# Nanobody substitutions against a bacterial DUF86 protein

A lysine projects from a helix of the target, a bacterial DUF86 domain-containing protein, offering a binder both a charged tip and a hydrocarbon stem. Around it lie nonpolar side chains, several acidic residues and a short loop.

Target sequence: MKNDRAYLTHIQEAIESIGEYLEDVTYHKFASNKMMIDAVVRELEIVGEASNNLSDEFREKHPAIVWRKIKDMRNFLIHEYFGVNTKIVWSTCKEDLPELKKLIADLLDYLCRDISHPELKRPAL

Starting nanobody (VHH): EVQLVESGGGVVQPGGSLRLSCAASGFTFSEVAMSWVRQAPGKGPEWVSSIDRDSILIMYADSVKGRFTISRDNSKNTLYLQMNSLRPEDTALYYCAKDSFFTLSTDRSSQGTLVTVSS

Predicted structure:
């Protein structure tokens, strides 16, 4: 069963984890810590996978988010032969994730208020 | 003040080519990812392509992949879009923007350049 609220919650939780991992962290500390890099990349992969599992109807209704870029993000952040581009991962997390976090929170809020759409009113999983 | 000025639009037949330019000022262009967005008549904005500050991460919408090429020249503060094999559905107002990787900017700091593909 598709559950857009559950997938949005997964995205929200992944973004929150990245914020925790990078709290009080400098770029130099991040770029030299392979375990931290791998943890952040795993959370970005969760964002991509959960975004891909959202219904087509939901994504079409919310074009302010460029769902295509989120889906392809993993392919561009991780090069098969050169590994992780830490500079791009860092800038994505620091410069771009905060806006996505706000939009995801607004979408979750919207789904909780929509009385006319019963499947969007299901409790968080 | 941030300013983005697009040029290079025009009328072209299907299968033709155009090269768009976007001249940037009022910010450090070389530190900012950039994108092209288009808006067809009567439709909402559609992301076309993005390029990071170092031209390492380049992304295209499926509808333009293989036909359009984004590039930038940081020494000239200029963003480019080479459009080949143009189709009538490419008809739109094209504008450049600072890229917010996940979202389309609704704050337009430019007027765009019109591309019309018709026979």

Numbering is sequential along each chain and follows no antibody scheme. All structures and effects on binding described here are computed from a model of the interface, not measured.

At the start, that lysine, target Lys69, forms a salt bridge with binder Asp99 and a hydrogen bond with binder Ser50. Binder residues 99 to 104, in the third complementarity-determining region (CDR3), lie across the target's helices and loop. Each variant is made from and compared with the reference, the best design so far.

## 1. S50T + F102P

S50T + F102P is predicted to bind far worse, and no reliable complex emerges. In the reference, binder Ser50 hydrogen-bonds to target Lys69, while binder Phe102 sits among target Ile70, Met73, Thr92, Asp96, Leu97 and Leu100 and pairs its backbone with that of target Val66. Proline lacks both an aromatic ring and a backbone NH, a plausible cause, although Thr50 may contribute.

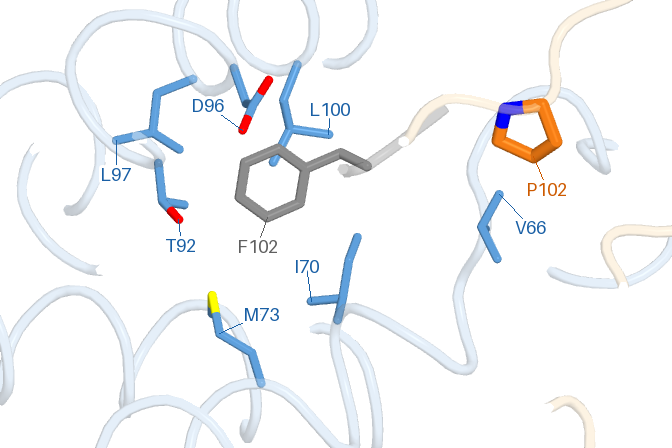
F102P is laid onto the earlier pose, with the old side chain gray, the new one orange and target residues, including Val66, Ile70 and Leu97, blue. Each close-up shows one of several predicted models, with close polar atoms joined by dashes; some don't hold up in repeat predictions, and the text doesn't count them.

## 2. D54R + F102I

A large predicted loss follows D54R + F102I, leaving the binder's placement uncertain. Binder Asp54 only grazes target Lys87, but arginine could bring like charges together there. Isoleucine keeps position 102 nonpolar, yet its branched shape may fill the pocket poorly. The two effects cannot be separated.

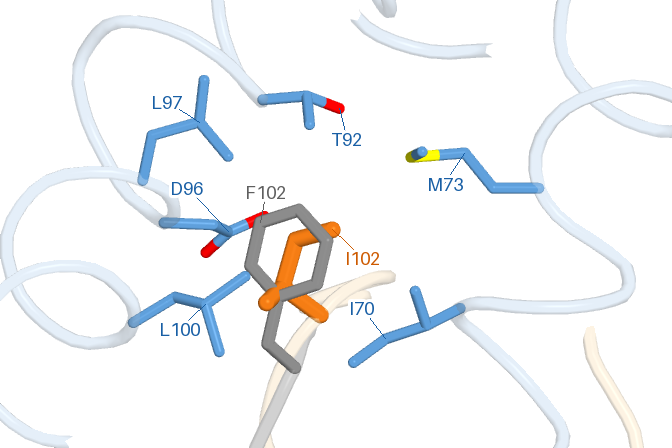
F102I is shown among target Ile70, Met73, Leu97 and Leu100.

## 3. F101M

F101M is predicted to bind better and becomes the reference. Binder Phe101 rests against target Lys69, Met73 and Asp96. Methionine keeps Met73 and Asp96, reaches target Thr92, and redirects its backbone hydrogen bond from Lys69 to Asp96. The backbone of binder Ser100 now bonds to Lys69, suggesting that the flexible side chain lets CDR3 settle more comfortably.

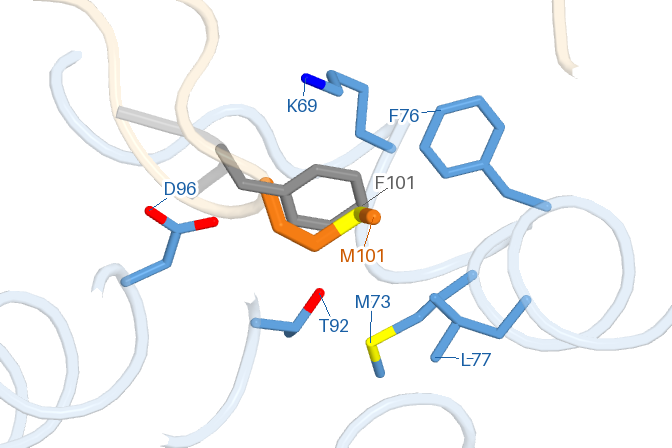
F101M is shown with target Lys69, Met73, Thr92 and Asp96.

## 4. S100N + T103V

S100N + T103V brings a large predicted gain, and both substitutions are carried forward. Binder Asn100 retains the backbone bond to target Lys69, while also lying against target Asp96 and hydrogen-bonding to its backbone. Binder Val103 gives up threonine's hydrogen bond to target Glu99 but still touches that residue and adds target Leu103. The new polar bond, the nonpolar packing or both could account for the gain.

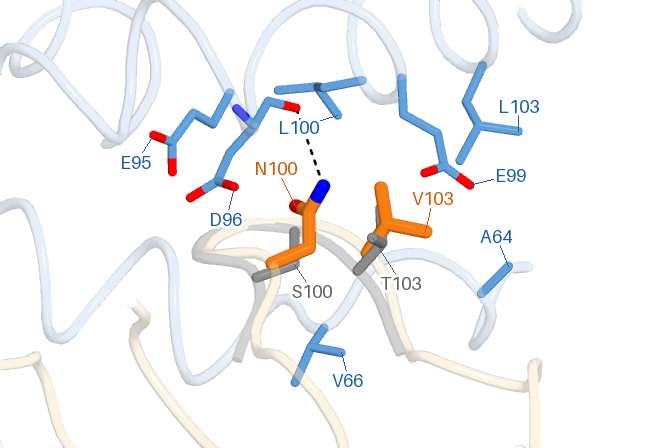
S100N + T103V is shown with target Asp96, Glu99 and Leu103.

## 5. M59I

M59I is computed to be strongly unfavorable. Binder Met59, on the strand after CDR2, lies along target Lys69 and Asp72. Isoleucine keeps Lys69 but trades Asp72 for target Phe76, which binder Met101 now also touches. A long, unbranched chain may suit this surface, though the contacts hardly explain so large a loss.

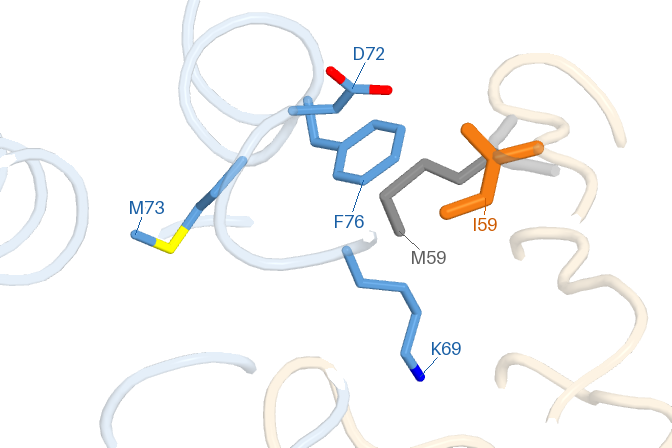
M59I is shown beside target Lys69, Asp72 and Phe76.

## 6. D52W + N100L

D52W + N100L is expected to hurt greatly. Binder Trp52 leans on target Ile88, which aspartate only brushes. Leucine at binder position 100 nearly loses touch with target Asp96, and the backbone bond to target Lys69 passes to binder Met101. Losing asparagine's hydrogen bond to Asp96 may matter, as may the bulk of tryptophan.

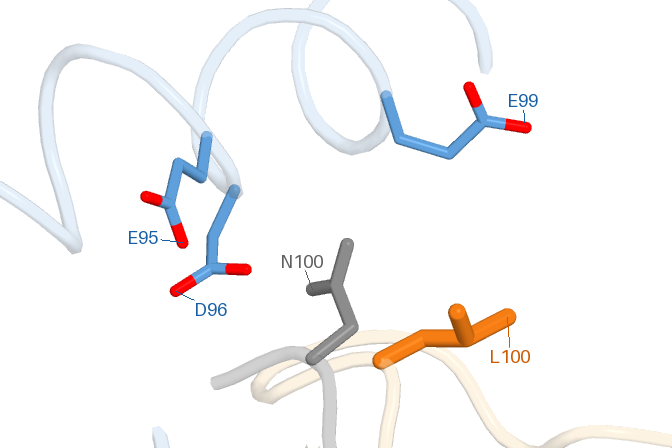
N100L is shown near target Glu95, Asp96 and Glu99.

## 7. N100H

With N100H, the nanobody is predicted to bind far worse. Histidine preserves the backbone bond to target Lys69 but moves its packing and its other hydrogen bond from target Asp96 to Glu99. Binder Met101 also loses target Thr92. Asparagine's particular fit against Asp96 thus seems more valuable than a hydrogen bond to a nearby group.

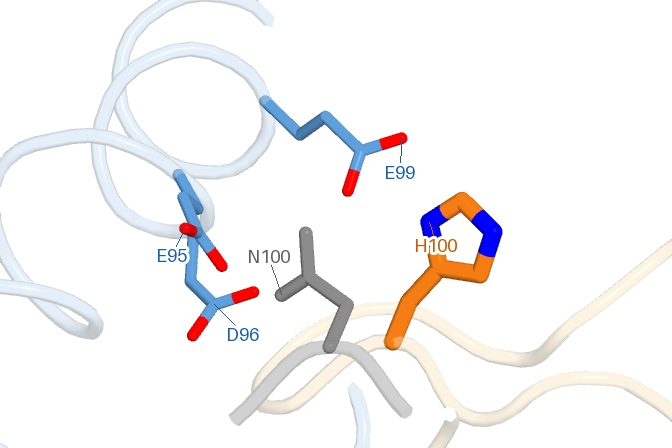
N100H is shown near target Glu95, Asp96 and Glu99.

## 8. L104W

L104W produces a large predicted loss, with no dependable binding pose. Binder Leu104 nestles against Ala64 and Val66 of the target loop and makes a backbone-to-backbone hydrogen bond with Ala64. The indole ring may be too large to permit that close approach.

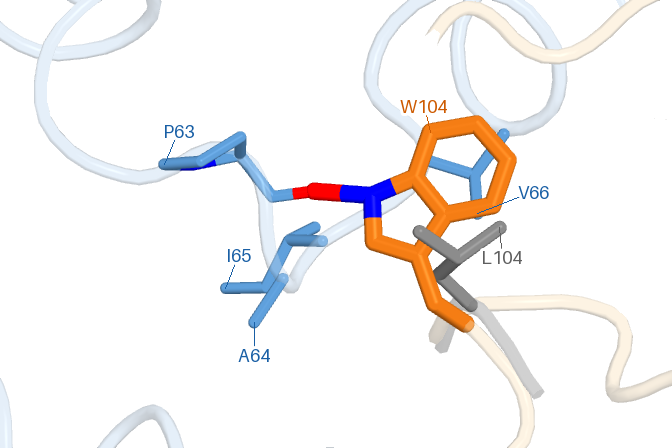
L104W is shown beside target Pro63, Ala64, Ile65 and Val66.

## 9. D99N

D99N is computed to be highly unfavorable. The salt bridge from binder Asp99 to target Lys69 becomes an ordinary hydrogen bond, and binder Leu57 loses contact with target Ile88. Because asparagine has nearly the shape of aspartate, the comparison points to the negative charge as the important feature.

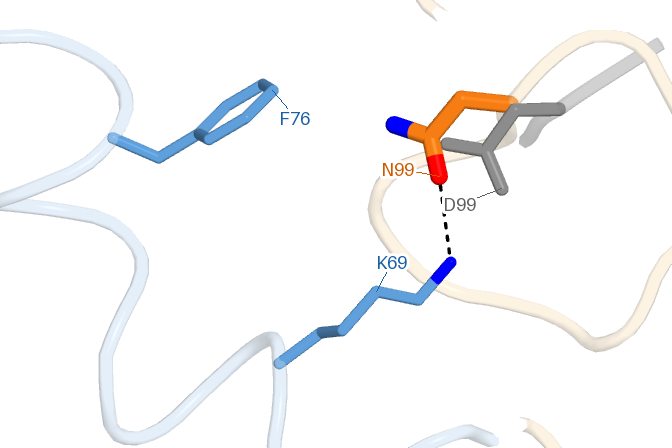
D99N is shown with target Lys69 and Phe76.

## 10. D52T + L104F

D52T + L104F is predicted to bind much worse. Binder Thr52 meets target Phe76 and Ile88, where aspartate scarcely reaches Ile88. Binder Phe104 retains leucine's contacts and spreads onto target Pro63 and Ile65, while binder Met101 gains target Lys69. These additions do not explain the loss, a reminder that more contact need not mean a better fit.

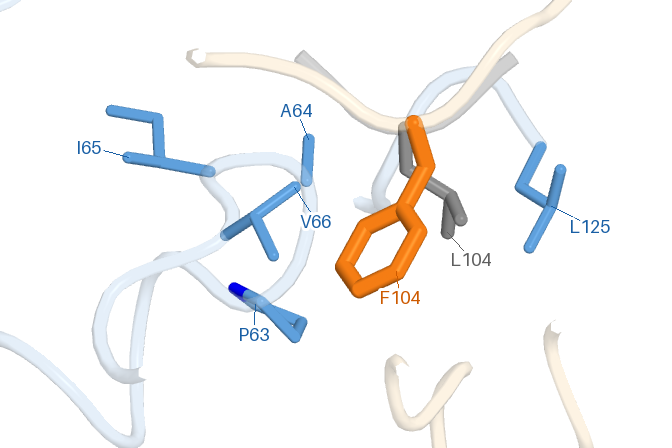
L104F is shown with target Pro63, Ala64, Ile65 and Val66.

## 11. M59E + D99Y

The predicted loss from M59E + D99Y is large. Binder Glu59 gives up methionine's packing and finds no lasting partner, while binder Tyr99 only skims target Lys69 and Asp96, without a salt bridge. The nanobody shifts: its Trp47 and Leu57 leave target Val66 and Ile88, respectively, and its Pro45 meets target Ala64. Disturbing the hold on Lys69 at both positions may unseat it.

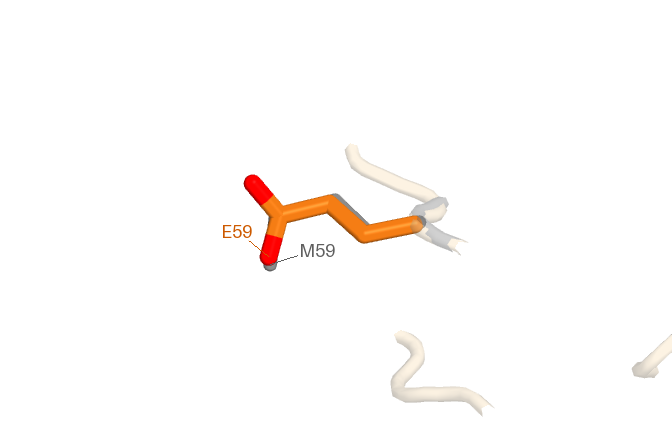
M59E is shown with the old binder laid onto the new pose and no target residue close enough to draw.

## 12. R53L + I56A

R53L + I56A is expected to hurt substantially. In the current reference, binder Arg53 lightly touches target Lys87, Ser91 and Glu95, and binder Ile56 brushes target Phe76, Asn85 and Ile88. Neither replacement maintains a contact, and binder Asn100 loses its bond to the backbone of target Asp96. These peripheral CDR2 residues may help position the binder indirectly.

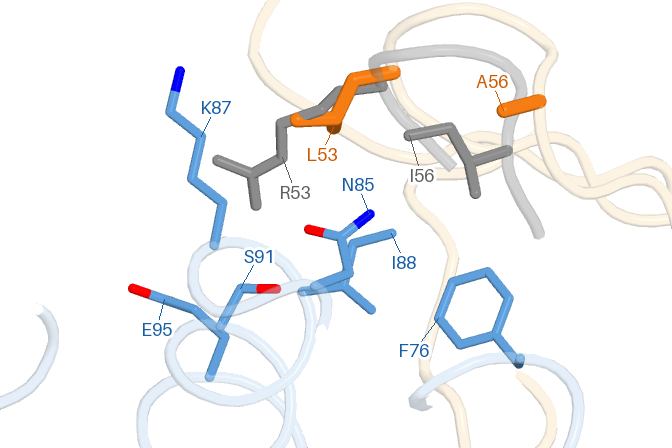
R53L + I56A is shown with target Phe76, Lys87, Ile88 and Glu95.

## 13. D52N + L104I

D52N + L104I is predicted to bind worse. Binder Ile104 keeps the backbone bond to target Ala64 but packs only against Val66. Binder Asn52 and Leu57 lose touch with target Ile88, and binder Arg53 comes near the similarly charged target Lys87. Either reduced packing or repulsion could contribute.

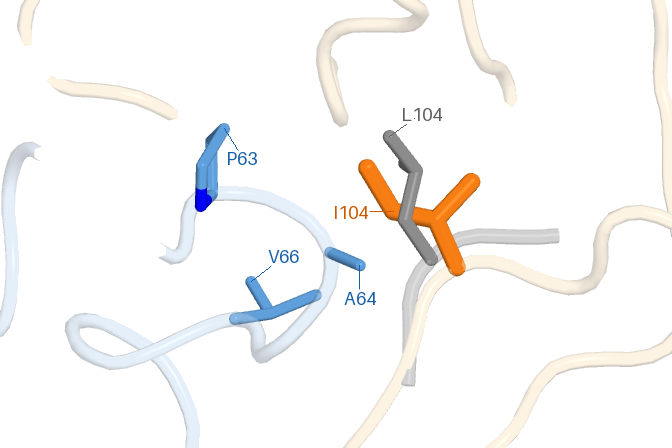
L104I is shown beside target Pro63, Ala64 and Val66.

## 14. F102L

On its own, F102L gives a large predicted loss. Leucine still touches target Ile70, Met73, Thr92 and Asp96 but no longer reaches target Leu97 or Leu100. The backbone bond to target Val66 disappears and the pose moves. The phenyl ring apparently fills the pocket in a way that also aligns the CDR3 backbone.

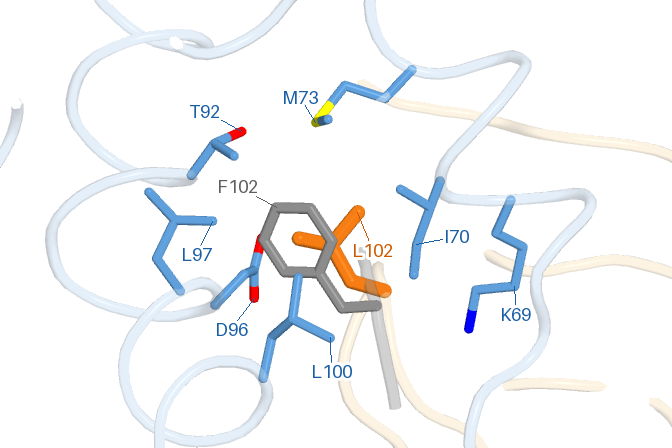
F102L is shown among target Ile70, Met73, Leu97 and Leu100.

## 15. F102L + L104I

F102L + L104I is computed to be very unfavorable and yields no trustworthy pose. In the reference, binder Phe102 and Leu104 both pair with the backbone of the target loop, so altering them together may loosen that attachment. F102L alone already causes a large predicted loss, leaving the share due to L104I unclear.

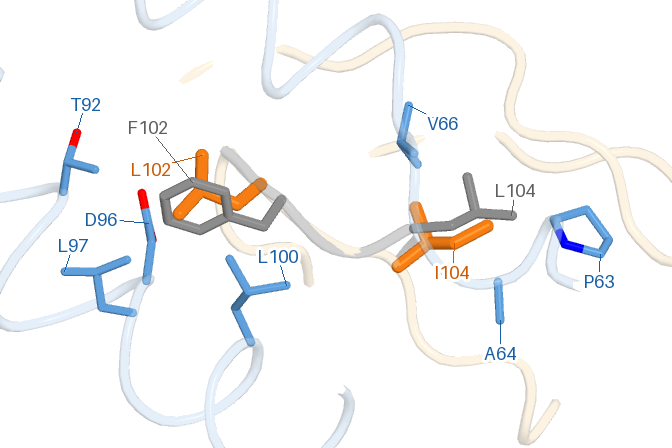
F102L + L104I is shown with target Ala64, Val66, Leu97 and Leu100.

## 16. M59D

M59D is expected to hurt. Binder Asp59 gains a salt bridge to target Arg68 and touches target Phe76, but gives up methionine's packing along target Lys69 and Asp72. It also places a negative charge near Asp72. Repulsion and lost packing probably outweigh the new ion pair.

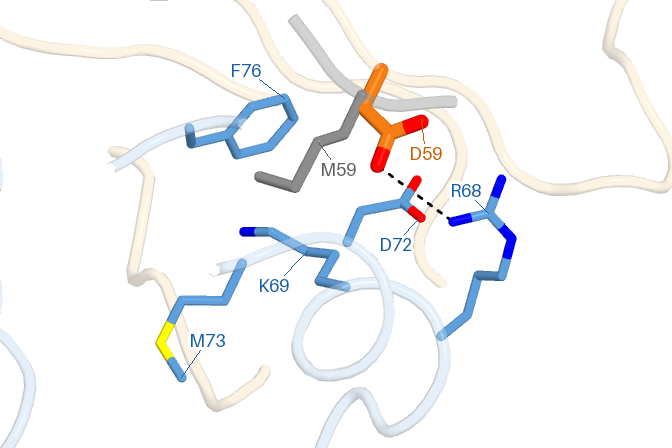
M59D is shown with target Arg68, Lys69, Asp72 and Phe76.

## 17. D52N + D99N

A large predicted loss accompanies D52N + D99N. Binder position 52 still only grazes target Ile88, while binder Asn99 replaces the salt bridge to target Lys69 with a hydrogen bond. Binder Arg53 again approaches target Lys87. Variant 9 suggests that D99N is sufficient to explain the result.

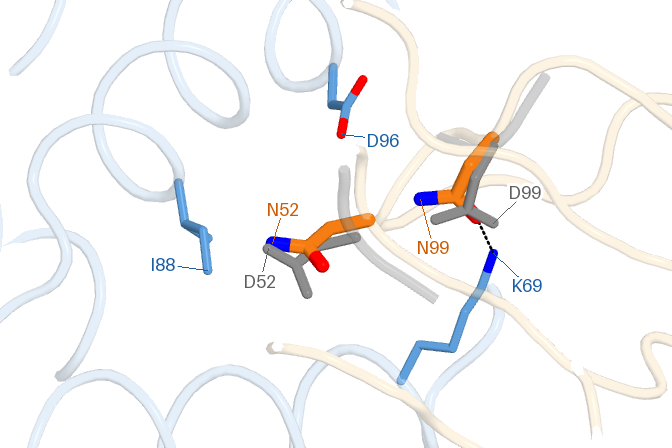
D52N + D99N is shown with target Lys69, Ile88 and Asp96.

## 18. M101V

M101V is predicted to bind far worse. Valine keeps contact with target Met73 and Asp96, including the backbone hydrogen bond, but falls short of target Thr92. Phenylalanine here also misses Thr92, so methionine's combination of reach and flexibility may be what suits this position.

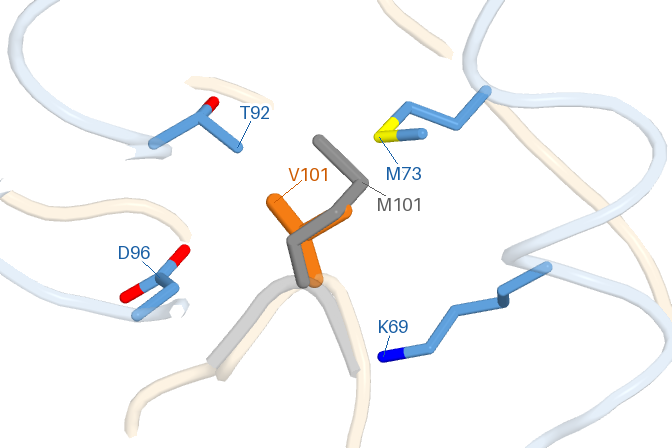
M101V is shown with target Met73, Thr92 and Asp96.

## The best design and the target's preferences

The best design is variant 4, which carries S100N + F101M + T103V. It is predicted to bind far better than the start, and its interface is modelled with confidence.

Final sequence: EVQLVESGGGVVQPGGSLRLSCAASGFTFSEVAMSWVRQAPGKGPEWVSSIDRDSILIMYADSVKGRFTISRDNSKNTLYLQMNSLRPEDTALYYCAKDNMFVLSTDRSSQGTLVTVSS

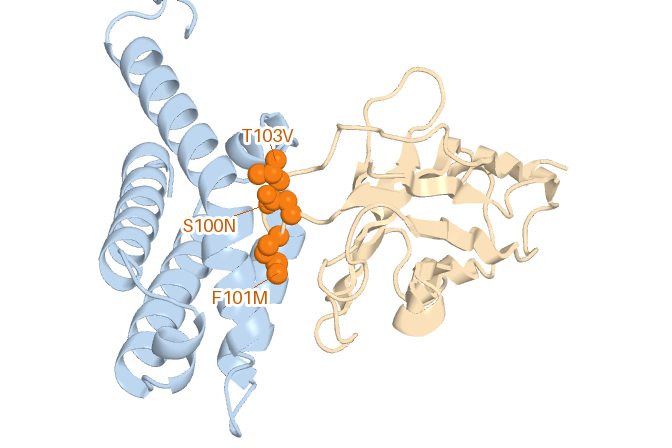
The final complex shows the target in pale blue, the binder in pale orange and the side chains that differ from the start as orange spheres.

The predictions favor an interface carried by binder residues 99 to 104. Position 99 needs a negative charge facing target Lys69, and position 100 a compact amide that bonds to the backbone of target Asp96. Position 101 prefers a flexible nonpolar chain reaching target Met73 and Thr92, and position 102 a phenyl ring extending to target Leu97 and Leu100. Valine at 103 fits beside target Leu103, although it is only assessed together with S100N. Leucine at 104 suits the target loop.

Outside CDR3, the predictions favor keeping methionine at binder position 59 and leaving the Arg53 and Ile56 pair intact. Binder Trp47 and Leu57 supply further packing, and binder Asp62 pairs with target Arg68. The changes computed to be unfavorable include neutralizing position 99, shortening 101, removing the ring at 102, enlarging 104 to tryptophan, and placing a branched or acidic side chain at 59.